Q: The target is the DUF1871 domain-containing protein from Domibacillus: MNETAQLNFALADVLQAFDPYKAGEGFYETEMADAIFAVHQQEDAVQLAAEIRRIYEHSFDEPMPGGNPIKLAETLLVIKNNSSCSL

The starting binder is a nanobody, numbered sequentially along its chain: EVQLVESGGGLVQPGGSLTLSCAASGSISRVGLMAWYRQAPGKKRELVAGITASGITFAMDSVKGRFTISRDNAKNSVYLQMNSLRAEDTAVYYCTARVFSPGSPDSVEYWGQGTLVTVSS

Co-folded model of the target and the binder:
Amino acid sequence: MNETAQLNFALADVLQAFDPYKAGEGFYETEMADAIFAVHQQEDAVQLAAEIRRIYEHSFDEPMPGGNPIKLAETLLVIKNNSSCSL
Amino acid sequence: EVQLVESGGGLVQPGGSLTLSCAASGSISRVGLMAWYRQAPGKKRELVAGITASGITFAMDSVKGRFTISRDNAKNSVYLQMNSLRAEDTAVYYCTARVFSPGSPDSVEYWGQGTLVTVSS
Repeated sequence: MNETAQLNFALADVLQAFDPYKAGEGFYETEMADAIFAVHQQEDAVQLAAEIRRIYEHSFDEPMPGGNPIKLAETLLVIKNNSSCSL
Repeated sequence: EVQLVESGGGLVQPGGSLTLSCAASGSISRVGLMAWYRQAPGKKRELVAGITASGITFAMDSVKGRFTISRDNAKNSVYLQMNSLRAEDTAVYYCTARVFSPGSPDSVEYWGQGTLVTVSS
């Protein structure tokens, strides 16, 4: 498995647990894909959290409970920054 | 609430091996990130290695090939196998857990108290 694919699987594994609207497993597939893309485009946790919030709020047309998911964004960036994938 | 207890630290010679253990008490969701961080005197705390709920691992470049993280979900435990130890690996090692709950907008991060690893001749 190449390192980019391994990175994306690790990001997806974390995002699969992120269920801010209590929608349940399988209801965030599109949002997870968009969030993974955002991780590859962002280096700042605050900006990444805002983008993840925007992605999920757009899909659910409801404010994200609790605001910006800063800790999630930090976790995703920790994984990216410690991947062997060098782009 | 999750409590994390590290063990297995000690004094070891360069080139030696050591296994750190982290036992979690309390409830851990099926999906979370478990990781080891370390902090050497005068240095910033840095990630060493992490493992996702399904067992996907990652590690900082300087320890890849030498350190292996693993988990045993039945024992609520995470392990760090450290081989080919170097003086630069001397640090206090911390176990961490990030826990997500449905309806929560963010994760909660728990930290252990640390276990000292000293690599010296």

A: All structures and outcomes here come from computation, not from experiment.

Q: What happens with arginine in place of the binder's Ser54 and glycine in place of Pro105?

A: This mutant is more likely to bind, by the model, and becomes the baseline. Arg54 keeps a backbone hydrogen bond to target Asp13 and replaces serine's side-chain bond with packing and a salt bridge. Gly105 gives up proline's packing on target Pro65 and Gly66. Neither change can be credited alone.

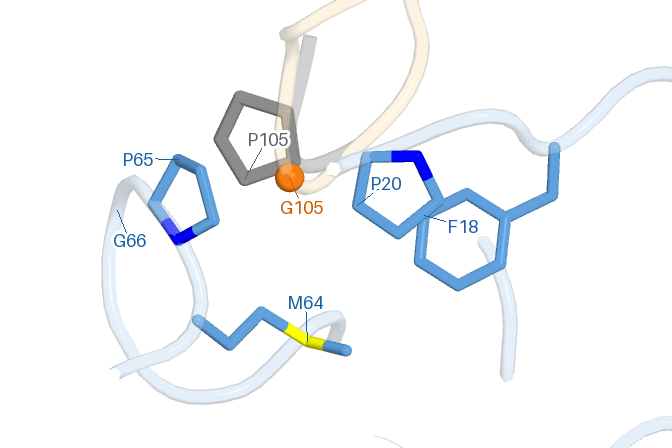
Glycine in place of Pro105, with the old residue gray, the new orange, and target Phe18, Pro20, Met64, Pro65 and Gly66 blue. These views use one predicted model apiece and draw its polar contacts as dashes; the description keeps to bonds found in a majority of the models.

Q: And proline in place of Thr57?

A: That is predicted to be harmful, so Thr57 stays. Either residue only grazes target Gln6, but contacts shift elsewhere, with binder Phe100 losing target Ala17 and Phe18. Proline may strain the backbone and alter how the nanobody sits.

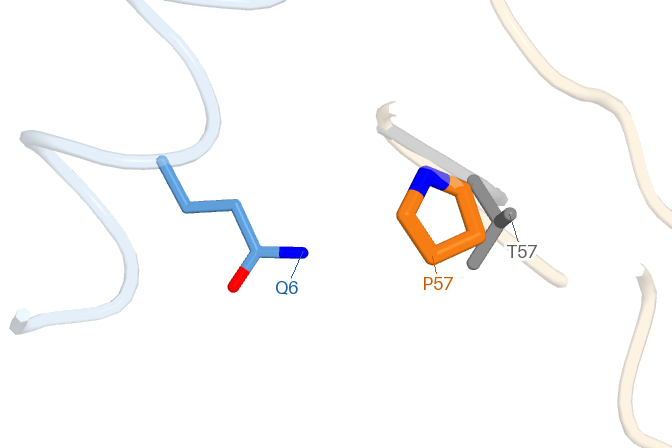
Proline in place of Thr57, beside target Gln6.

Q: What about serine in place of Gly105 with tyrosine in place of Asp106?

A: By the model, this mutant is far less likely to bind, and it is dropped. No reliable bound arrangement emerges. Asp106 normally hydrogen-bonds to the backbone of target Ile70, Lys71 and Leu72, at the start of a helix, where a carboxylate is well suited. Losing that is a plausible cause, though the changes are not separated.

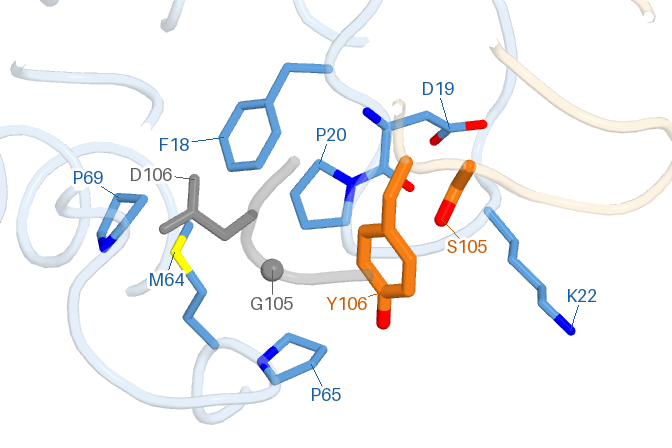
Serine in place of Gly105 and tyrosine in place of Asp106, overlaid on the earlier pose near target Phe18, Asp19, Pro65 and Pro69.

Q: How does tryptophan in place of Arg54 fare?

A: It is predicted to be harmless but no improvement, so Arg54 stays. Tryptophan loses the salt bridge to target Asp13, keeps the backbone bond, and lies across target Phe9, Ala12, Asp13 and Gln16. Broader packing may make up for the lost charge pair.

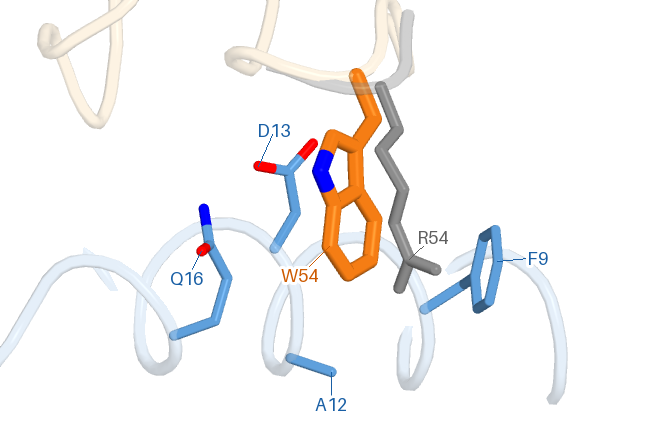
Tryptophan in place of Arg54, with target Phe9, Ala12, Asp13 and Gln16.

Q: And tyrosine in place of Leu33, with glutamate in place of Gly105?

A: The pair is predicted to be harmful and is not kept. Where the old residues made only glancing contact, Tyr33 rests on target Thr75 and Ile79, and Glu105 on target Gly66. These added contacts do not explain the decline.

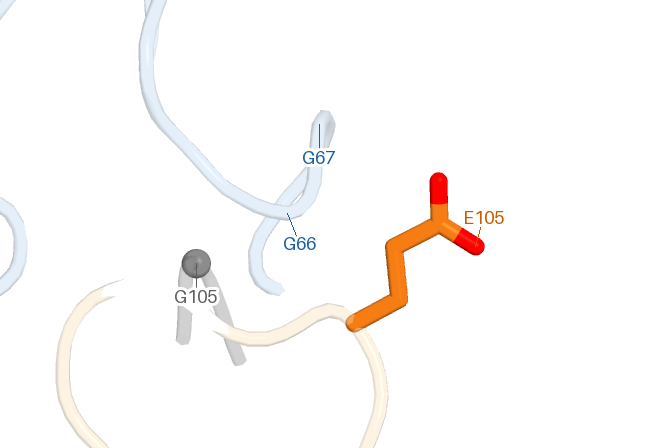
Glutamate in place of Gly105 near target Gly66 and Gly67, with the old binder overlaid on the new pose.

Q: What does methionine in place of Arg30 do?

A: It leaves the nanobody less likely to bind, by the model, so Arg30 remains. Arginine brushes target Ala17 and Asp19, while methionine finds no lasting contact. A loose attraction to the acidic Asp19 may be what is lost.

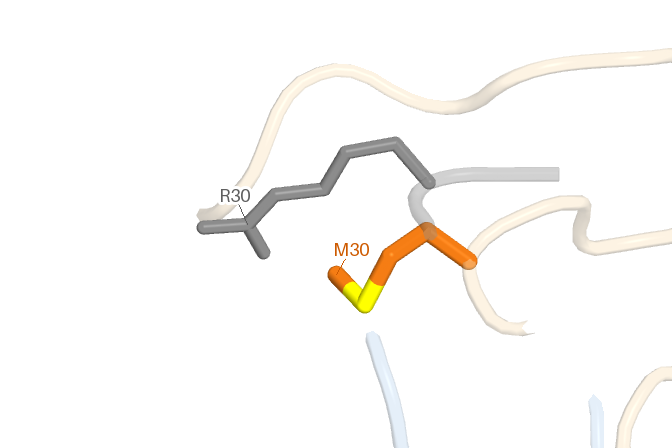
Methionine in place of Arg30, with the old binder overlaid on the new pose and no target residue close enough to draw.

Q: And proline in place of Ser107?

A: This change is predicted to be helpful and joins the baseline. Serine hardly reaches target Lys71 and Leu72, whereas proline sits against both. Binder Leu33, Leu47 and Asp106 also gain packing, although Arg98 loses some. The benefit could come from this wider settling as much as from the ring.

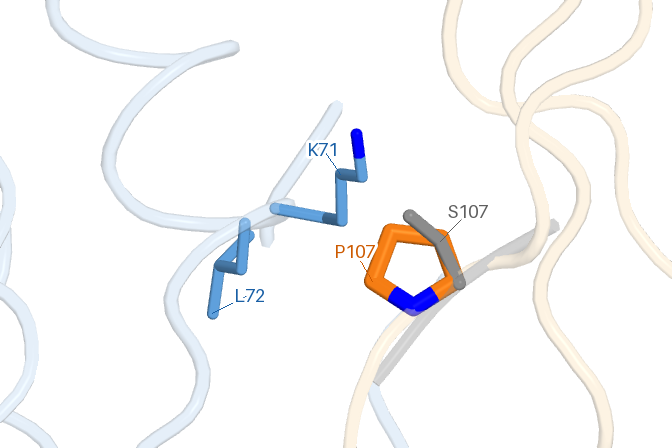
Proline in place of Ser107, with target Lys71 and Leu72.

Q: What about leucine in place of Arg98?

A: The mutant is more likely to bind, by the model, and Leu98 is carried forward. Arginine's hydrogen bonds to target Thr75 and the Lys71 backbone give way to packing against both residues, and binder Glu109 now meets Lys71 too. A nonpolar side chain may suit this spot better than a positive charge beside the target's lysine.

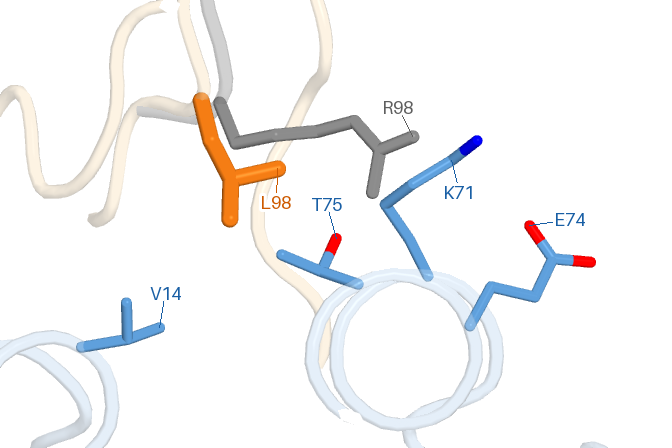
Leucine in place of Arg98, with target Val14, Lys71, Glu74 and Thr75.

Q: How about glutamine in place of Phe58?

A: It is predicted to be very harmful, and Phe58 stays. The ring lies against target Ile79 and Asn82, and with glutamine the model cannot place the nanobody with confidence. A flexible polar side chain probably cannot replace that broad hydrophobic surface.

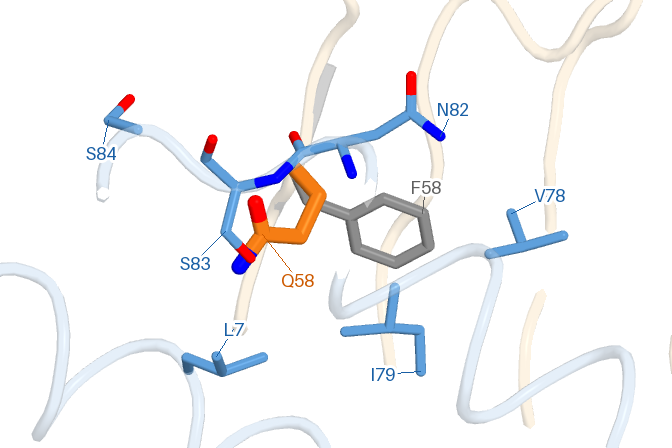
Glutamine in place of Phe58, overlaid on the earlier pose near target Leu7, Val78, Ile79 and Asn82.

Q: And phenylalanine in place of Ser104?

A: By the model, the mutant is about as likely to bind as the baseline, which stands. Like serine, the ring only skims target Asp19, Pro20 and Pro65, so its extra bulk apparently finds little to bury.

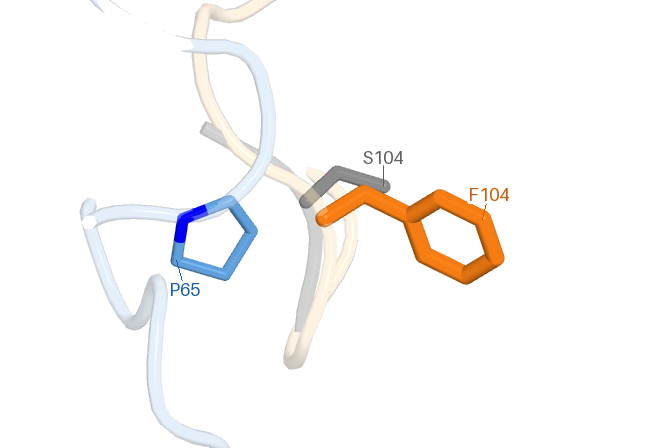
Phenylalanine in place of Ser104, beside target Pro65.

Q: What comes of methionine in place of Ile56?

A: The change is predicted to be harmless, without a gain, and is not adopted. Methionine covers target Phe9 and Ala10 as isoleucine does, and also reaches Gln6. Either hydrophobic side chain seems adequate here.

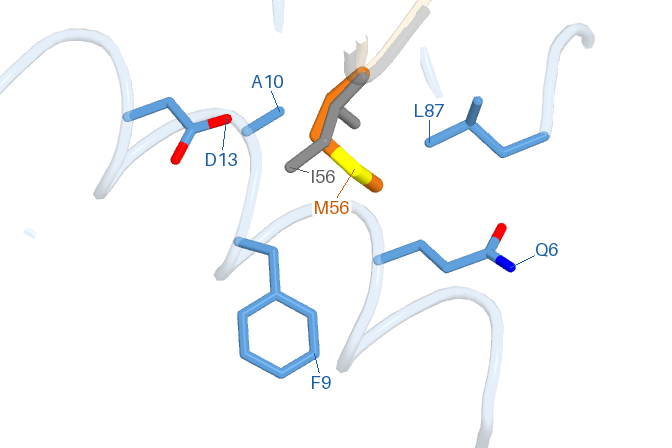
Methionine in place of Ile56, with target Gln6, Phe9, Ala10 and Asp13.

Q: What about serine in place of Arg54, together with tyrosine in place of Phe100?

A: This mutant is less likely to bind, by the model, and is set aside. Ser54 hydrogen-bonds to target Asp13 but lacks arginine's salt bridge and packing. Tyr100 keeps the ring's contacts with target Val14, Ala17, Phe18 and Leu72, adding a bond to the Val14 backbone. The cost could lie in the smaller serine, in burying tyrosine's hydroxyl, or in both.

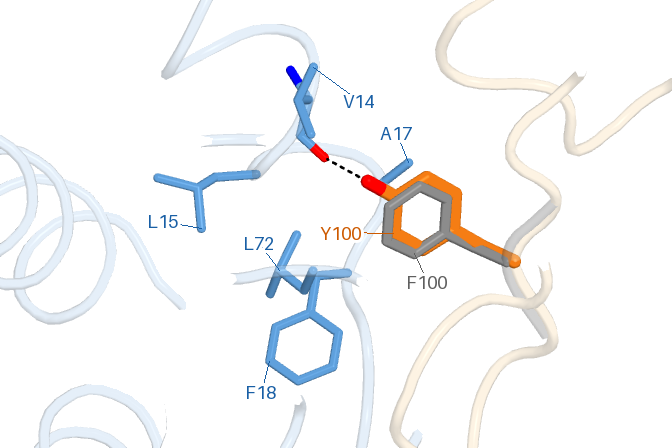
Tyrosine in place of Phe100, with target Val14, Leu15, Ala17, Phe18 and Leu72.

Q: And glutamate in place of Gly103?

A: That is predicted to be harmful, so glycine stays. Its backbone-to-backbone hydrogen bond with target Asp19 is exchanged for a backbone bond to target Lys22, while binder Phe100 and Asp106 lose contacts. A side chain here probably reshapes the loop carrying them.

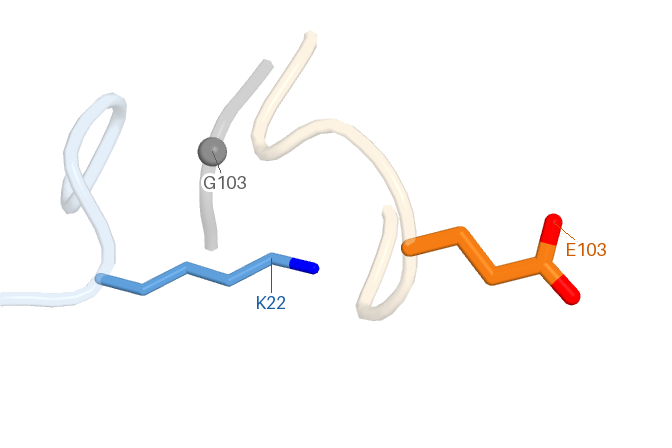
Glutamate in place of Gly103 near target Lys22, with the old binder overlaid on the new pose.

Q: How does glycine in place of Pro107 compare?

A: It is predicted to be harmless, though the baseline keeps proline. The packing against target Leu72 disappears, leaving a faint touch on Lys71. This suggests that neither proline's packing nor its rigidity is essential, and the contacts leave its advantage over serine unexplained.

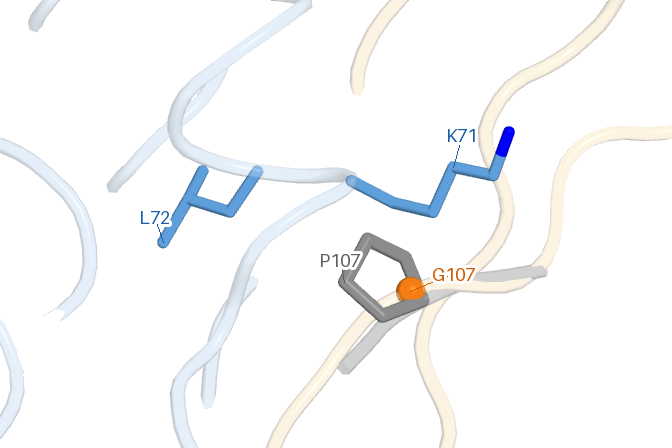
Glycine in place of Pro107, with target Lys71 and Leu72.

Q: What about arginine in place of Phe58?

A: The model makes this mutant far less likely to bind, and it is discarded. No dependable complex forms in the prediction. As with glutamine, the likely problem is losing the hydrophobic ring against target Ile79 and Asn82.

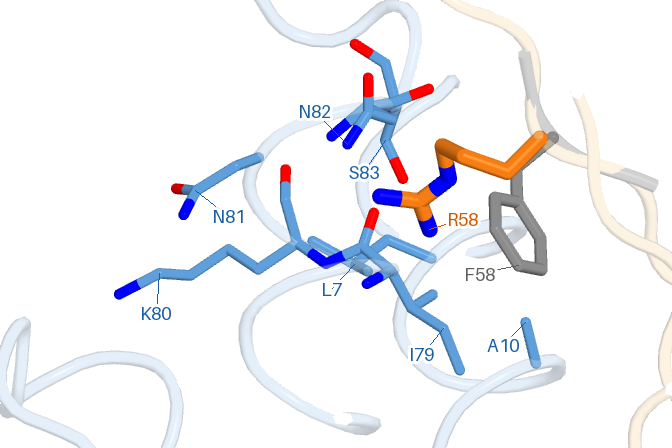
Arginine in place of Phe58, overlaid on the earlier pose near target Leu7, Ala10, Ile79 and Asn82.

Q: And glutamate in place of Pro107?

A: It is predicted to be very harmful, so Pro107 remains. Instead of resting on target Leu72, glutamate contacts target Pro69 and Lys71 and hydrogen-bonds to the backbone of Ile70, Lys71 and Leu72. That is the site binder Asp106 uses, so the neighboring acids may compete and distort the loop. Binder Leu98, Phe100 and Asp106 all lose some packing.

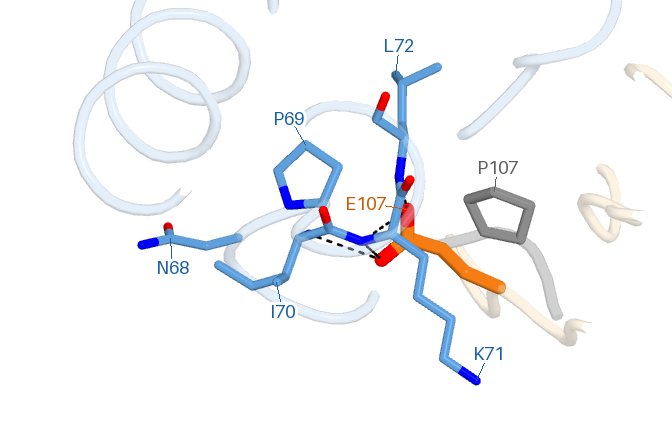
Glutamate in place of Pro107, with target Asn68, Pro69, Ile70, Lys71 and Leu72.

Q: What happens with glutamine in place of Leu98 and glutamate in place of Asp106?

A: Together they are predicted to be harmful, and neither is kept. Gln98 touches and hydrogen-bonds to target Thr75 but loses leucine's contact with Lys71. Glu106 preserves the bonds to the target backbone but no longer packs against Ile70. Either the polarity at 98 or the added length at 106 could be responsible.

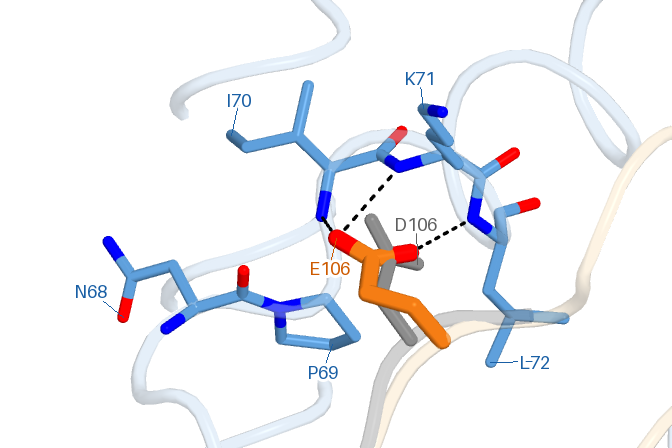
Glutamate in place of Asp106, with target Asn68, Pro69, Ile70, Lys71 and Leu72.

Q: How about asparagine in place of Thr52?

A: This mutant is far less likely to bind, by the model, and Thr52 stays. Threonine nestles against target Ala10 and Asp13 and hydrogen-bonds to the latter, whereas asparagine leaves the nanobody's placement uncertain. Both can donate hydrogen bonds, so threonine's compact, branched shape probably matters.

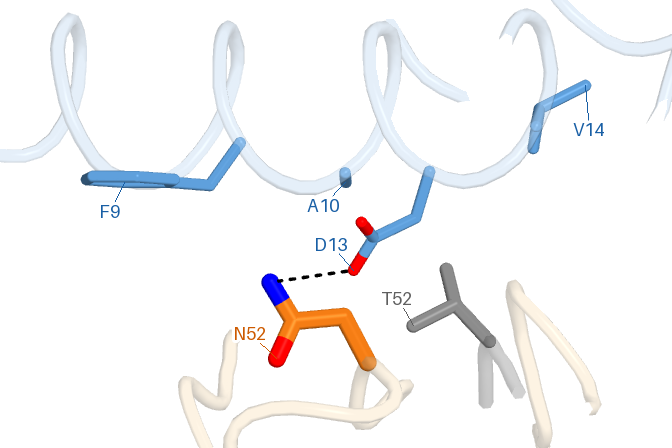
Asparagine in place of Thr52, with target Phe9, Ala10, Asp13 and Val14.

Q: And asparagine in place of Thr52 combined with leucine in place of Gly103?

A: The combination is predicted to be very harmful and is dropped. It alters residues that bond to target Asp13 and Asp19, and again no trustworthy complex emerges. Asn52 alone already has that effect, so leucine's share is unknown.

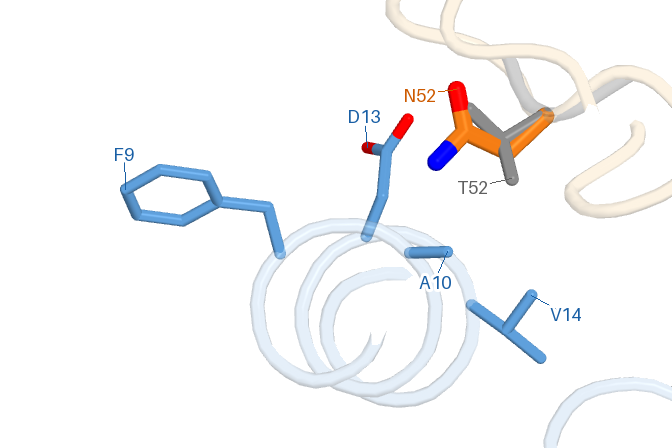
Asparagine in place of Thr52, overlaid on the earlier pose near target Phe9, Ala10, Asp13 and Val14.

Q: Which design comes out best overall?

A: The baseline carrying Arg54, Leu98, Gly105 and Pro107, which by the model is far more likely to bind than the start and has a confidently predicted interface: EVQLVESGGGLVQPGGSLTLSCAASGSISRVGLMAWYRQAPGKKRELVAGITARGITFAMDSVKGRFTISRDNAKNSVYLQMNSLRAEDTAVYYCTALVFSPGSGDPVEYWGQGTLVTVSS

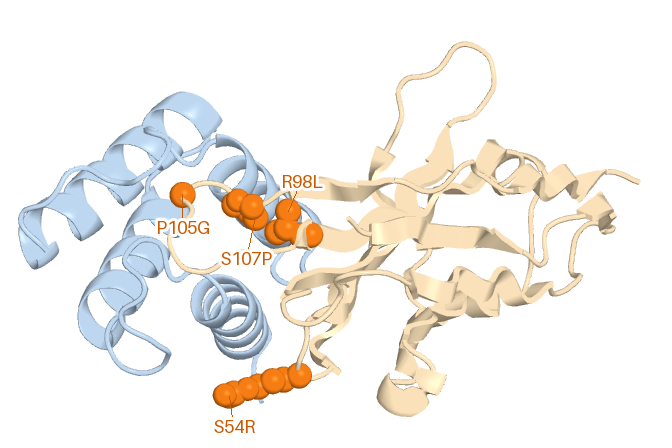
The final complex, with the target pale blue, the binder pale orange and side chains that differ from the start as orange spheres.

Q: So what does this target want from a binder?

A: Around target Asp13, the predictions favor a compact threonine at binder position 52 and a large residue at 54, either arginine for a salt bridge or tryptophan for packing. They favor hydrophobic binder side chains along the helices: isoleucine or methionine at 56 against target Phe9 and Ala10, phenylalanine at 58 against target Ile79 and Asn82, and leucine at 98 against target Lys71 and Thr75. The best design also keeps Phe100 among target Val14, Ala17, Phe18 and Leu72, Gly103 bonded to the backbone of target Asp19, and Asp106 capping the target helix that begins at Ile70.

Binder position 104 appears tolerant, and 107 accepts proline or glycine. The predictions weigh against methionine at 30, proline at 57 and glutamate at 103, and most heavily against polar or charged replacements for Phe58, asparagine at 52, a second acid at 107, and tyrosine at 106 paired with serine at 105.